Target, a YciI family protein from a Chloroflexota bacterium: MKYILQMIVDESAWQNLTPEQMQPMIDEMERFNDQLRNGGAWVSGEGLDFSSNAKTVRVTDGERTVTDGPYGSAQEQLGGLWIIEAESIDDAVRWAKQVPMTNGSIEVRGLVPEE

Starting antibody Fv (H: marks heavy-chain residues and L: light-chain residues, numbered sequentially along each chain; target residues have no prefix): VH: QVQLQESGPGLVKPSETLSLTCTVSGGSIRSSYYYWGWIRQPPGKGLEWIGSIHKSGSTYYNPSLKSRVTISVDTSKNQFSLKMNSMTAADTAVYYCAREMIWLVSSRKHPHGLLTTYWGQGTLVTVSS VL: QSALTQPPSVSGAPGQRVAISCTGSSALIGEDNYVHWYQQLPRTAPKLLIYGNNKRLSGVPDRFSGSQSGTSASLVITGLQPEDEADYFCQSYDDDTDAIVFGTGTKVTVL

Folding the sequences together gives this model.
């Protein structure tokens, strides 16, 4: 069974970091990713750019418009995601508890099953 | 802590293929935030970016070199490699492997920058008969 | 891809100010781009000096400063020291081609 882990954070903790400050945060994420691989759970994972650098395409009655920024004004935004293989949602949650973060949320949701 | 080490032949004959490998130690090649690059410098001249690879296998190449360059990654060995076909005397250079960090800036429209944060020692490759 | 132009050399006596220009198209240097600067001491690999137009990496003396205006960027060294004798490269990222572009390089000579 495949699950998505969605890392949802207040981006203010990440803004204006120097390269030297980013390094240890990246290294902790790499260690977690290696734990997923060693446990046979890794499918994919990506970090996202800040939501202020996003563009949003809105479709209203077939008309497409493009606006700068995230789709909504929420203070917390998606910062990264994983697709993992796990036996159950409870197993996926056990992985989510190991994500190296101080504040934020990991939303765990099953993917629609493959054929 | 992270170290990059180039390895490969120092001498290549004209028309042959250069093969270089970069071994990464003290860190993992599998980060979303890093690209792994090759940069060369002819003696006494400037820096030329050759190309970069992401852990996903996605590659980006200097348009002027793209037709004869292949960069690959071997995550099991924590290595990435450069192949460059049809070498000529103009390709004589010091070849560096490098780690490129995606530096994210929230207040800018875009694009965010790529920073070359670690460089290997470099290896001289001479193209000569 | 050599779209970032720098003077081949600049020189100054110890204590003087030198400036290194980096010019390019609006695709490489503009309001939406960042310019980074690397120092290359003789027979060594380059190292990052200035990032994000004007931010010094930790340990870089404050006599080094960077700026960007229009399609030009500048690295300024005040109070020039003998150890500043090196090659300096600007770098940008071309979002249209997904290419890292280095400047042509500038040799700083301390007289």

All structures and effects described here are computed, and none has been measured by experiment.

## Round 1

Problem: In CDR-H3, H:V105 makes a backbone hydrogen bond to the target's N53, while H:S106 makes one to S52 and packs against Q15 and F50. H:S107 grazes S52, and H:T117 has no steady contact. What do H:V105I, H:S106P, H:S107N and H:T117M do to the strength of the complex?

Solution: They are predicted to strengthen it, and this design becomes the parent. H:I105 keeps the bond to N53. H:P106 still packs against Q15 and F50, while H:N107 now makes backbone hydrogen bonds to S52 and N53. H:M117 reaches P19 and Q23, though H:S31 loses its packing on E30. Proline may stiffen the loop and methionine adds nonpolar contact, but no substitution can be credited individually.

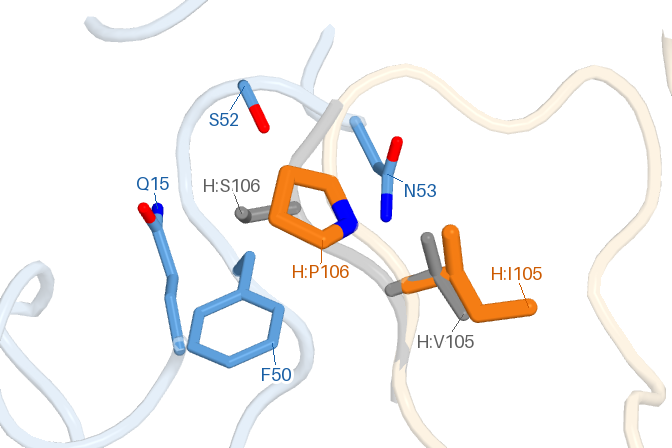
H:S106P and H:V105I beside Q15, F50, S52 and N53, with old side chains in gray, new ones in orange and target residues in blue. The close-ups each come from a single predicted structure, whose polar contacts are dashed; the text follows the consensus of the predictions, so the two can differ.

## Round 2

Problem: H:R108 packs against N53 and makes a backbone hydrogen bond to it. How would H:R108S change the binder's engagement with the target?

Solution: Predicted engagement is about unchanged, so the parent stays. Serine loses the packing but keeps the bond, which suggests that the long arginine side chain contributes little here.

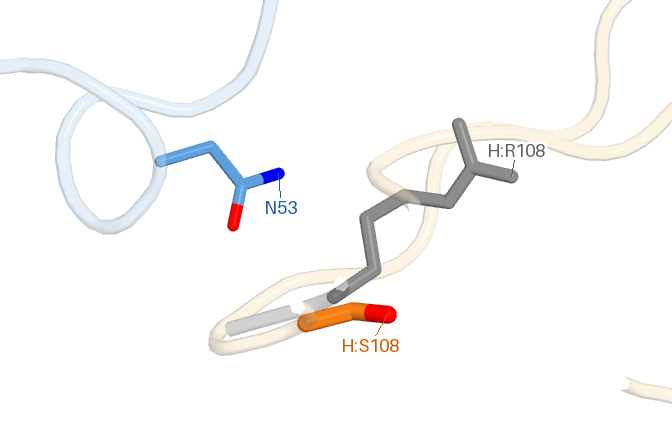
H:R108S beside N53.

## Round 3

Problem: H:M101, in CDR-H3, rests against P19, M22, Q23 and I26 on a target helix. Would H:M101N hurt how this binder sticks to the target?

Solution: Yes, it is predicted to hurt badly, and the parent stays. The variant has no reliably modelled binding pose. Asparagine is shorter and polar, so it probably covers this largely hydrophobic patch poorly and gives up water contacts without finding good replacements.

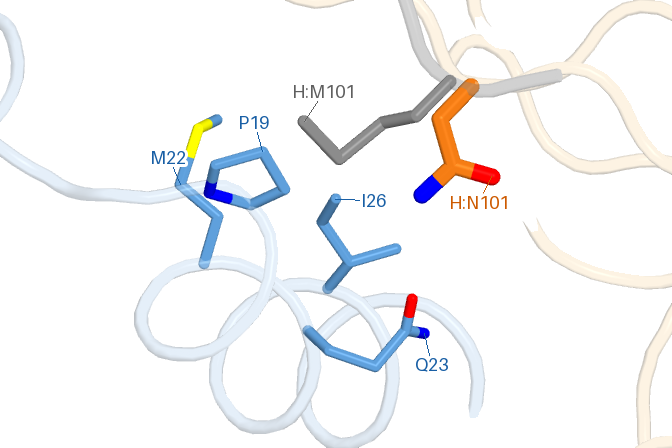
H:M101N beside P19, M22, Q23 and I26.

## Round 4

Problem: H:S28, in CDR-H1, packs against E30. H:P106 lies on Q15 and F50, and H:Y118 only brushes Q23. Is the combination of H:S28N, H:P106V and H:Y118K an upgrade?

Solution: No, it is more of a predicted sidegrade, and the parent stays. H:N28 hydrogen-bonds to D34, H:S31 regains E30, and H:M101 loses Q23. H:K118 remains marginal. H:V106 holds the same partners as proline, suggesting that another compact nonpolar side chain can serve beside the F50 ring.

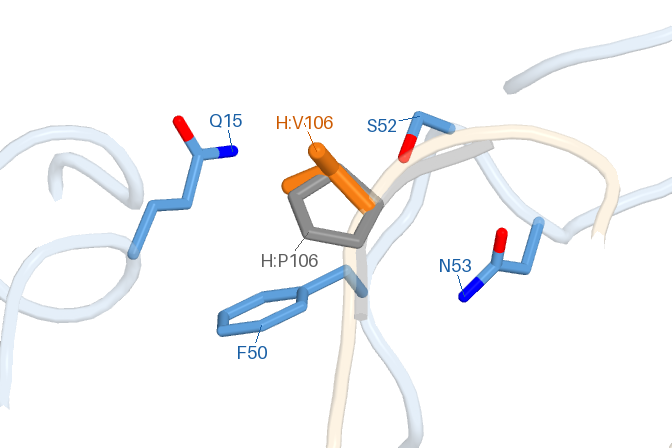
H:P106V beside Q15, F50, S52 and N53.

## Round 5

Problem: In CDR-H1, H:R30 packs against R37 despite their like charges, and H:S31 skims I26 and E30. H:P106 contacts Q15 and F50. What do H:R30N, H:S31I and H:P106K do to the strength of the complex?

Solution: They are predicted to weaken it, so the parent stays. H:N30 leaves R37 and just grazes E30, where H:I31 now packs. H:K106 keeps Q15 but loses F50. Also gone are the hydrogen bonds from H:S32 to E46 and H:Y34 to D27, and the salt bridge from H:R99 to D27. These losses plausibly outweigh any relief from charge repulsion.

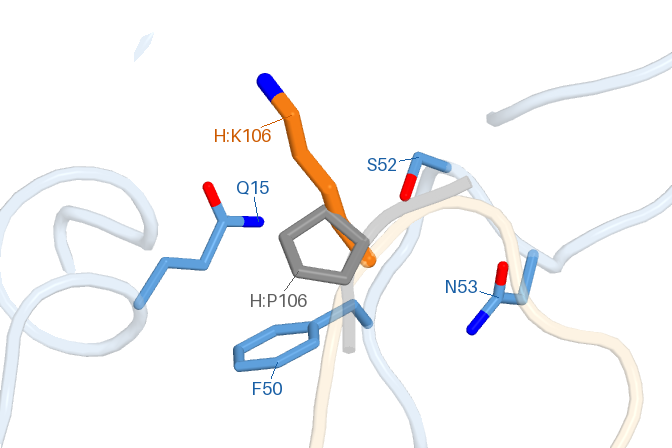
H:P106K beside Q15, F50, S52 and N53.

## Round 6

Problem: H:Y33, in CDR-H1, packs against I26, and H:L104, in CDR-H3, against D49 and F50. L:L57, in CDR-L2, rests on E20. How would H:Y33E, H:L104E and L:L57Y change engagement with the target?

Solution: They greatly weaken predicted engagement, and the parent stays. No dependable pose emerges. The glutamates replace side chains that cover hydrophobic surface, and H:E104 would bring negative charge close to D49. Either could be costly, though the light-chain substitution may contribute too.

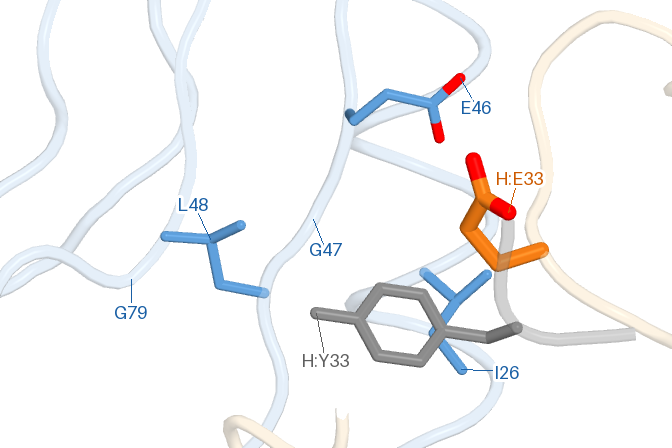
H:Y33E laid onto the parent's pose, beside I26, E46, G47 and L48.

## Round 7

Problem: H:Y34, in CDR-H1, packs against I26 and hydrogen-bonds to D27. H:I105 has a backbone hydrogen bond to N53, and H:Y118 lies at the fringe of Q23. Would H:Y34K, H:I105N and H:Y118W hurt how the binder sticks?

Solution: Yes, they are predicted to hurt severely, and the parent stays. The binder cannot be placed with confidence. Lysine could in principle pair with D27, but it lacks a flat ring to lay against I26. That is one possible cause, which cannot be separated from the other substitutions.

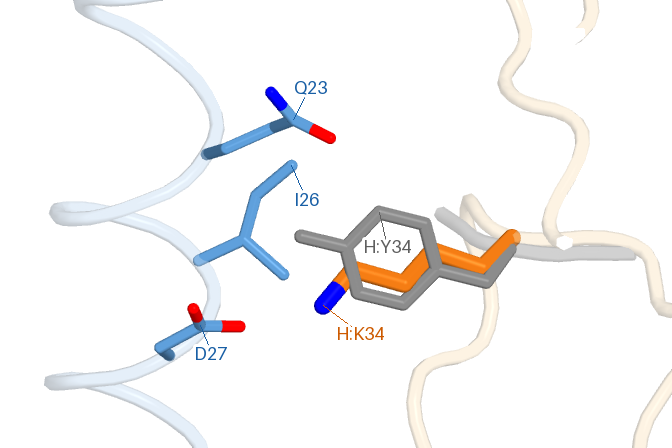
H:Y34K laid onto the parent's pose, beside Q23, I26 and D27.

## Round 8

Problem: In CDR-H2, H:K55 forms a salt bridge with E46, while H:Y60 has no steady contact. H:M101 covers P19, M22, Q23 and I26, and H:W103 has no lasting partner. Is the set H:K55H, H:Y60N, H:M101L and H:W103R an upgrade?

Solution: No, it is a predicted sidegrade, so the parent stays. Neither H:H55 nor H:N60 engages the target, H:L101 retains only P19 and Q23, and H:R103 brushes L17 and P19. H:I105 loses its bond to N53. In exchange, H:Y34 hydrogen-bonds to the Q23 backbone and H:M117 reaches E20. Gains may offset losses, with leucine preserving enough hydrophobic character at H:101.

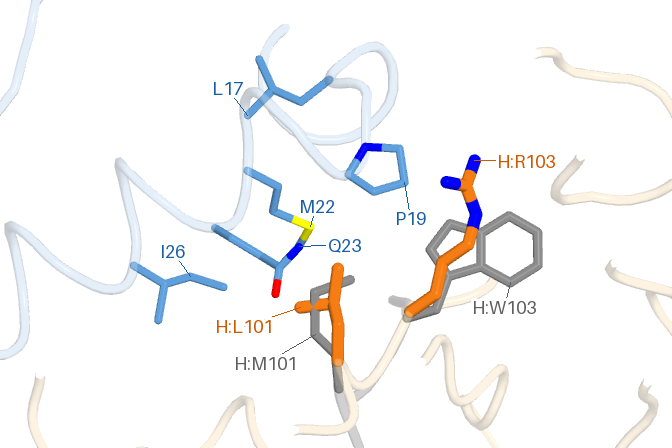
H:M101L and H:W103R beside L17, P19, M22, Q23 and I26.

## Round 9

Problem: H:Y33 and H:Y34 both lie against I26, and H:Y34 also bonds to D27. H:P106 packs against Q15 and F50, and H:Y118 grazes Q23. What do H:Y33Q, H:Y34K, H:P106T and H:Y118R do to the strength of the complex?

Solution: They are predicted to weaken it sharply, leaving no trustworthy pose, and the parent stays. Both rings over I26 give way to flexible polar side chains, which probably cover it poorly. H:Y34K is shared with round 7, making it a suspect, although it is never tested alone.

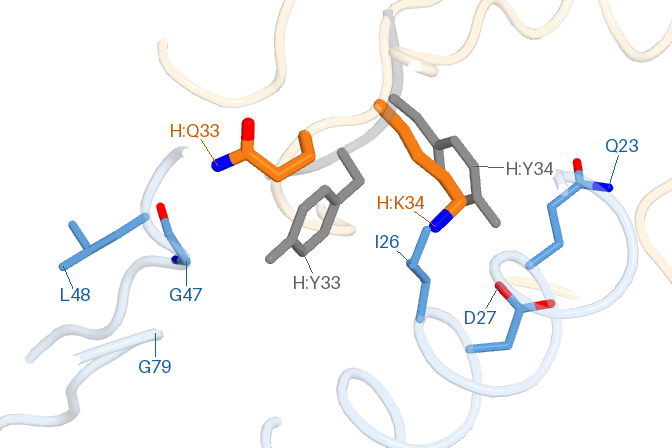
H:Y34K and H:Y33Q laid onto the parent's pose, beside Q23, I26 and D27.

## Round 10

Problem: H:Y33 contacts I26, and H:M101 spans P19, M22, Q23 and I26. L:S58, in CDR-L2, packs against E20 and makes a backbone hydrogen bond to it. How would H:Y33L, H:M101I and L:S58K change engagement?

Solution: They weaken predicted engagement, so the parent stays. H:L33 still touches I26, and L:K58 keeps serine's contacts without adding a salt bridge. H:I101 holds Q23 and I26 but loses P19 and M22. H:S31 replaces H:S28 against E30, and H:S32 loses its bond to E46. Hydrophobicity alone seems insufficient here, perhaps because these branched side chains fit the helix less well.

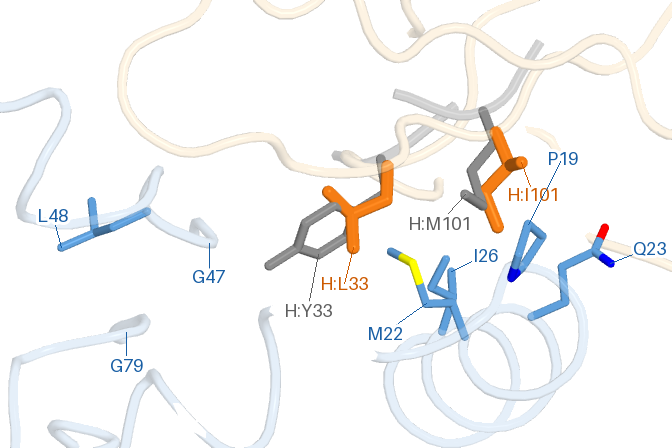
H:M101I and H:Y33L beside P19, M22, Q23 and I26.

## Round 11

Problem: L:Y93, in CDR-L3, has no steady contact with the target. Would L:Y93E hurt how the binder sticks?

Solution: No, it is actually predicted to help, and this design becomes the parent. L:E93 makes no steady contact either, and the only contact gained is H:S31 packing against E30. The contacts do not really explain the improvement, though an indirect effect on neighboring loops is possible.

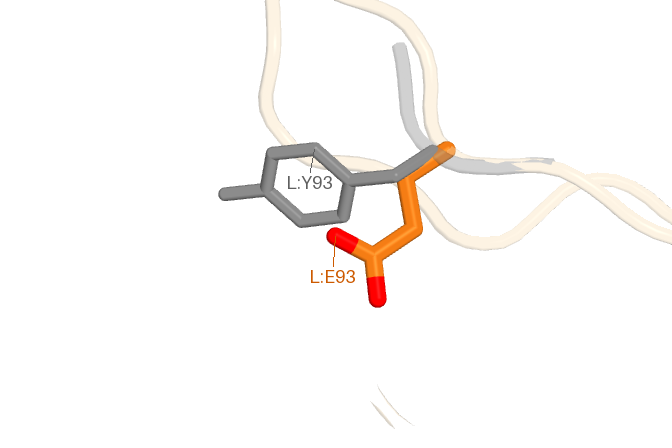
L:Y93E, with no target residue close enough to be drawn.

## Round 12

Problem: In the new parent, H:Y34 packs against Q23 and I26 and hydrogen-bonds to D27. Is H:Y34F an upgrade?

Solution: No, it is a predicted sidegrade, and the parent stays. Phenylalanine keeps the packing but has no hydroxyl to bond with D27. A salt bridge from H:R108 to D49 also disappears. This isolated substitution suggests that the hydroxyl is dispensable as long as the ring remains.

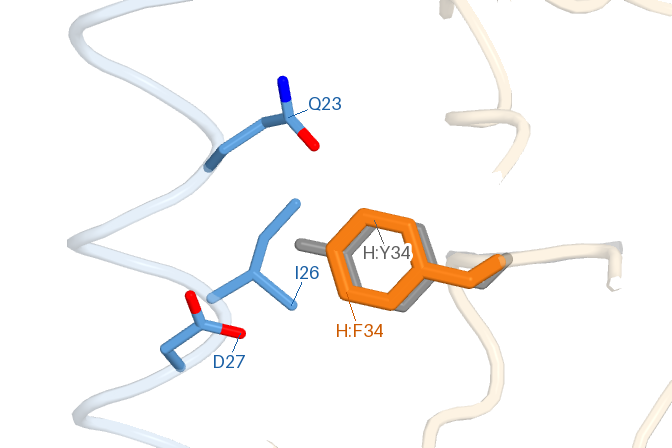
H:Y34F beside Q23, I26 and D27.

## Round 13

Problem: H:M101 packs against P19, M22, Q23 and I26. Neither H:Y35 in CDR-H1 nor L:N54 in CDR-L2 has a steady target contact. What do H:Y35L, H:M101F and L:N54D do to the strength of the complex?

Solution: They are predicted to strengthen it, giving a new parent. H:F101 keeps all of methionine's partners, while H:L35 and L:D54 stay out of contact. H:L104 gains packing on D49, but H:S31 loses E30, H:M117 loses Q23, and the H:R108 salt bridge with D49 breaks. A broad, rigid ring may cover the hydrophobic patch better, although the other substitutions could be helping indirectly.

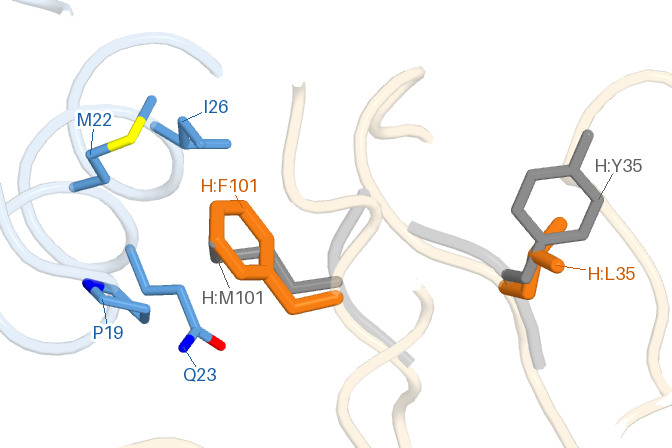
H:M101F and H:Y35L beside P19, M22, Q23 and I26.

## Round 14

Problem: H:Y33 now packs against I26 and G47. H:W103 skims P19, and L:D95, in CDR-L3, has no steady contact. How would H:Y33R, H:W103M and L:D95S change engagement?

Solution: They weaken predicted engagement, so the parent stays. H:R33 keeps I26 but loses G47, H:M103 only skims P19, and L:S95 stays out of contact. H:S28 loses E30, H:R30 stops packing against R37, and H:S32 loses its bond to E46. H:K55 also comes close to the like-charged R37. Losing the ring may unsettle CDR-H1, since every variant replacing H:Y33 fares worse, though always alongside other substitutions.

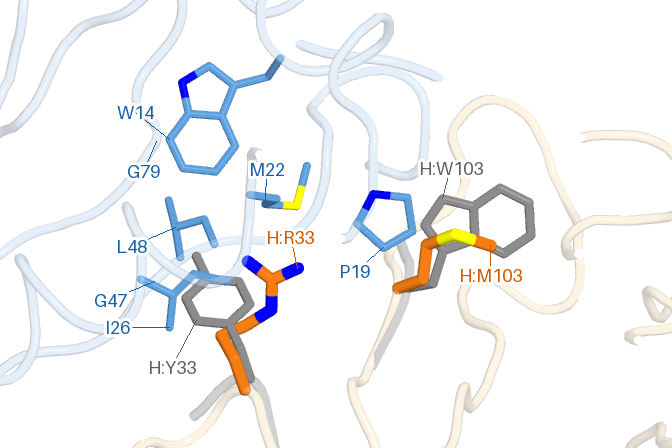
H:Y33R and H:W103M beside P19, M22, I26 and G47.

## What the predictions favor

The best design comes from round 13 and carries H:Y35L, H:M101F, H:V105I, H:S106P, H:S107N, H:T117M, L:N54D and L:Y93E. Its predicted binding is far better than the starting design's, and its interface is modelled with moderate confidence.

Final design: VH: QVQLQESGPGLVKPSETLSLTCTVSGGSIRSSYYLWGWIRQPPGKGLEWIGSIHKSGSTYYNPSLKSRVTISVDTSKNQFSLKMNSMTAADTAVYYCAREFIWLIPNRKHPHGLLTMYWGQGTLVTVSS VL: QSALTQPPSVSGAPGQRVAISCTGSSALIGEDNYVHWYQQLPRTAPKLLIYGNDKRLSGVPDRFSGSQSGTSASLVITGLQPEDEADYFCQSEDDDTDAIVFGTGTKVTVL

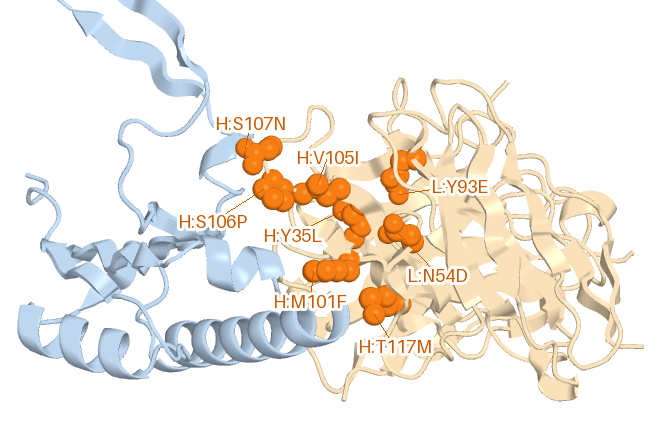
The final complex, with the target in pale blue, the binder in pale orange and side chains that differ from the start as orange spheres.

The predictions favor broad nonpolar coverage of the target helix bearing P19, M22, Q23 and I26. Phenylalanine or methionine at H:101 spans this patch, with tyrosine at H:33 and either tyrosine or phenylalanine at H:34 beside it. H:L115, H:M117 and the framework residue L:Y51 surround P19, while L:L57 and L:S58 meet E20.

Around F50, they favor leucine at H:104 and a compact residue such as proline or valine at H:106. The backbone hydrogen bonds from H:I105, H:N107 and H:R108 to the S52 and N53 region seem worth preserving, as do the polar links from H:S32 to E46 and from H:R99 to Q23 and D27. Glutamate is favored over tyrosine at L:93, for reasons that remain unclear.

The clearest thing to avoid is a short polar side chain such as asparagine at H:101. Designs that give up the ring at H:33 or H:34, or put charge at H:104 or H:106, are also predicted to bind worse, although that evidence comes only from combined substitutions.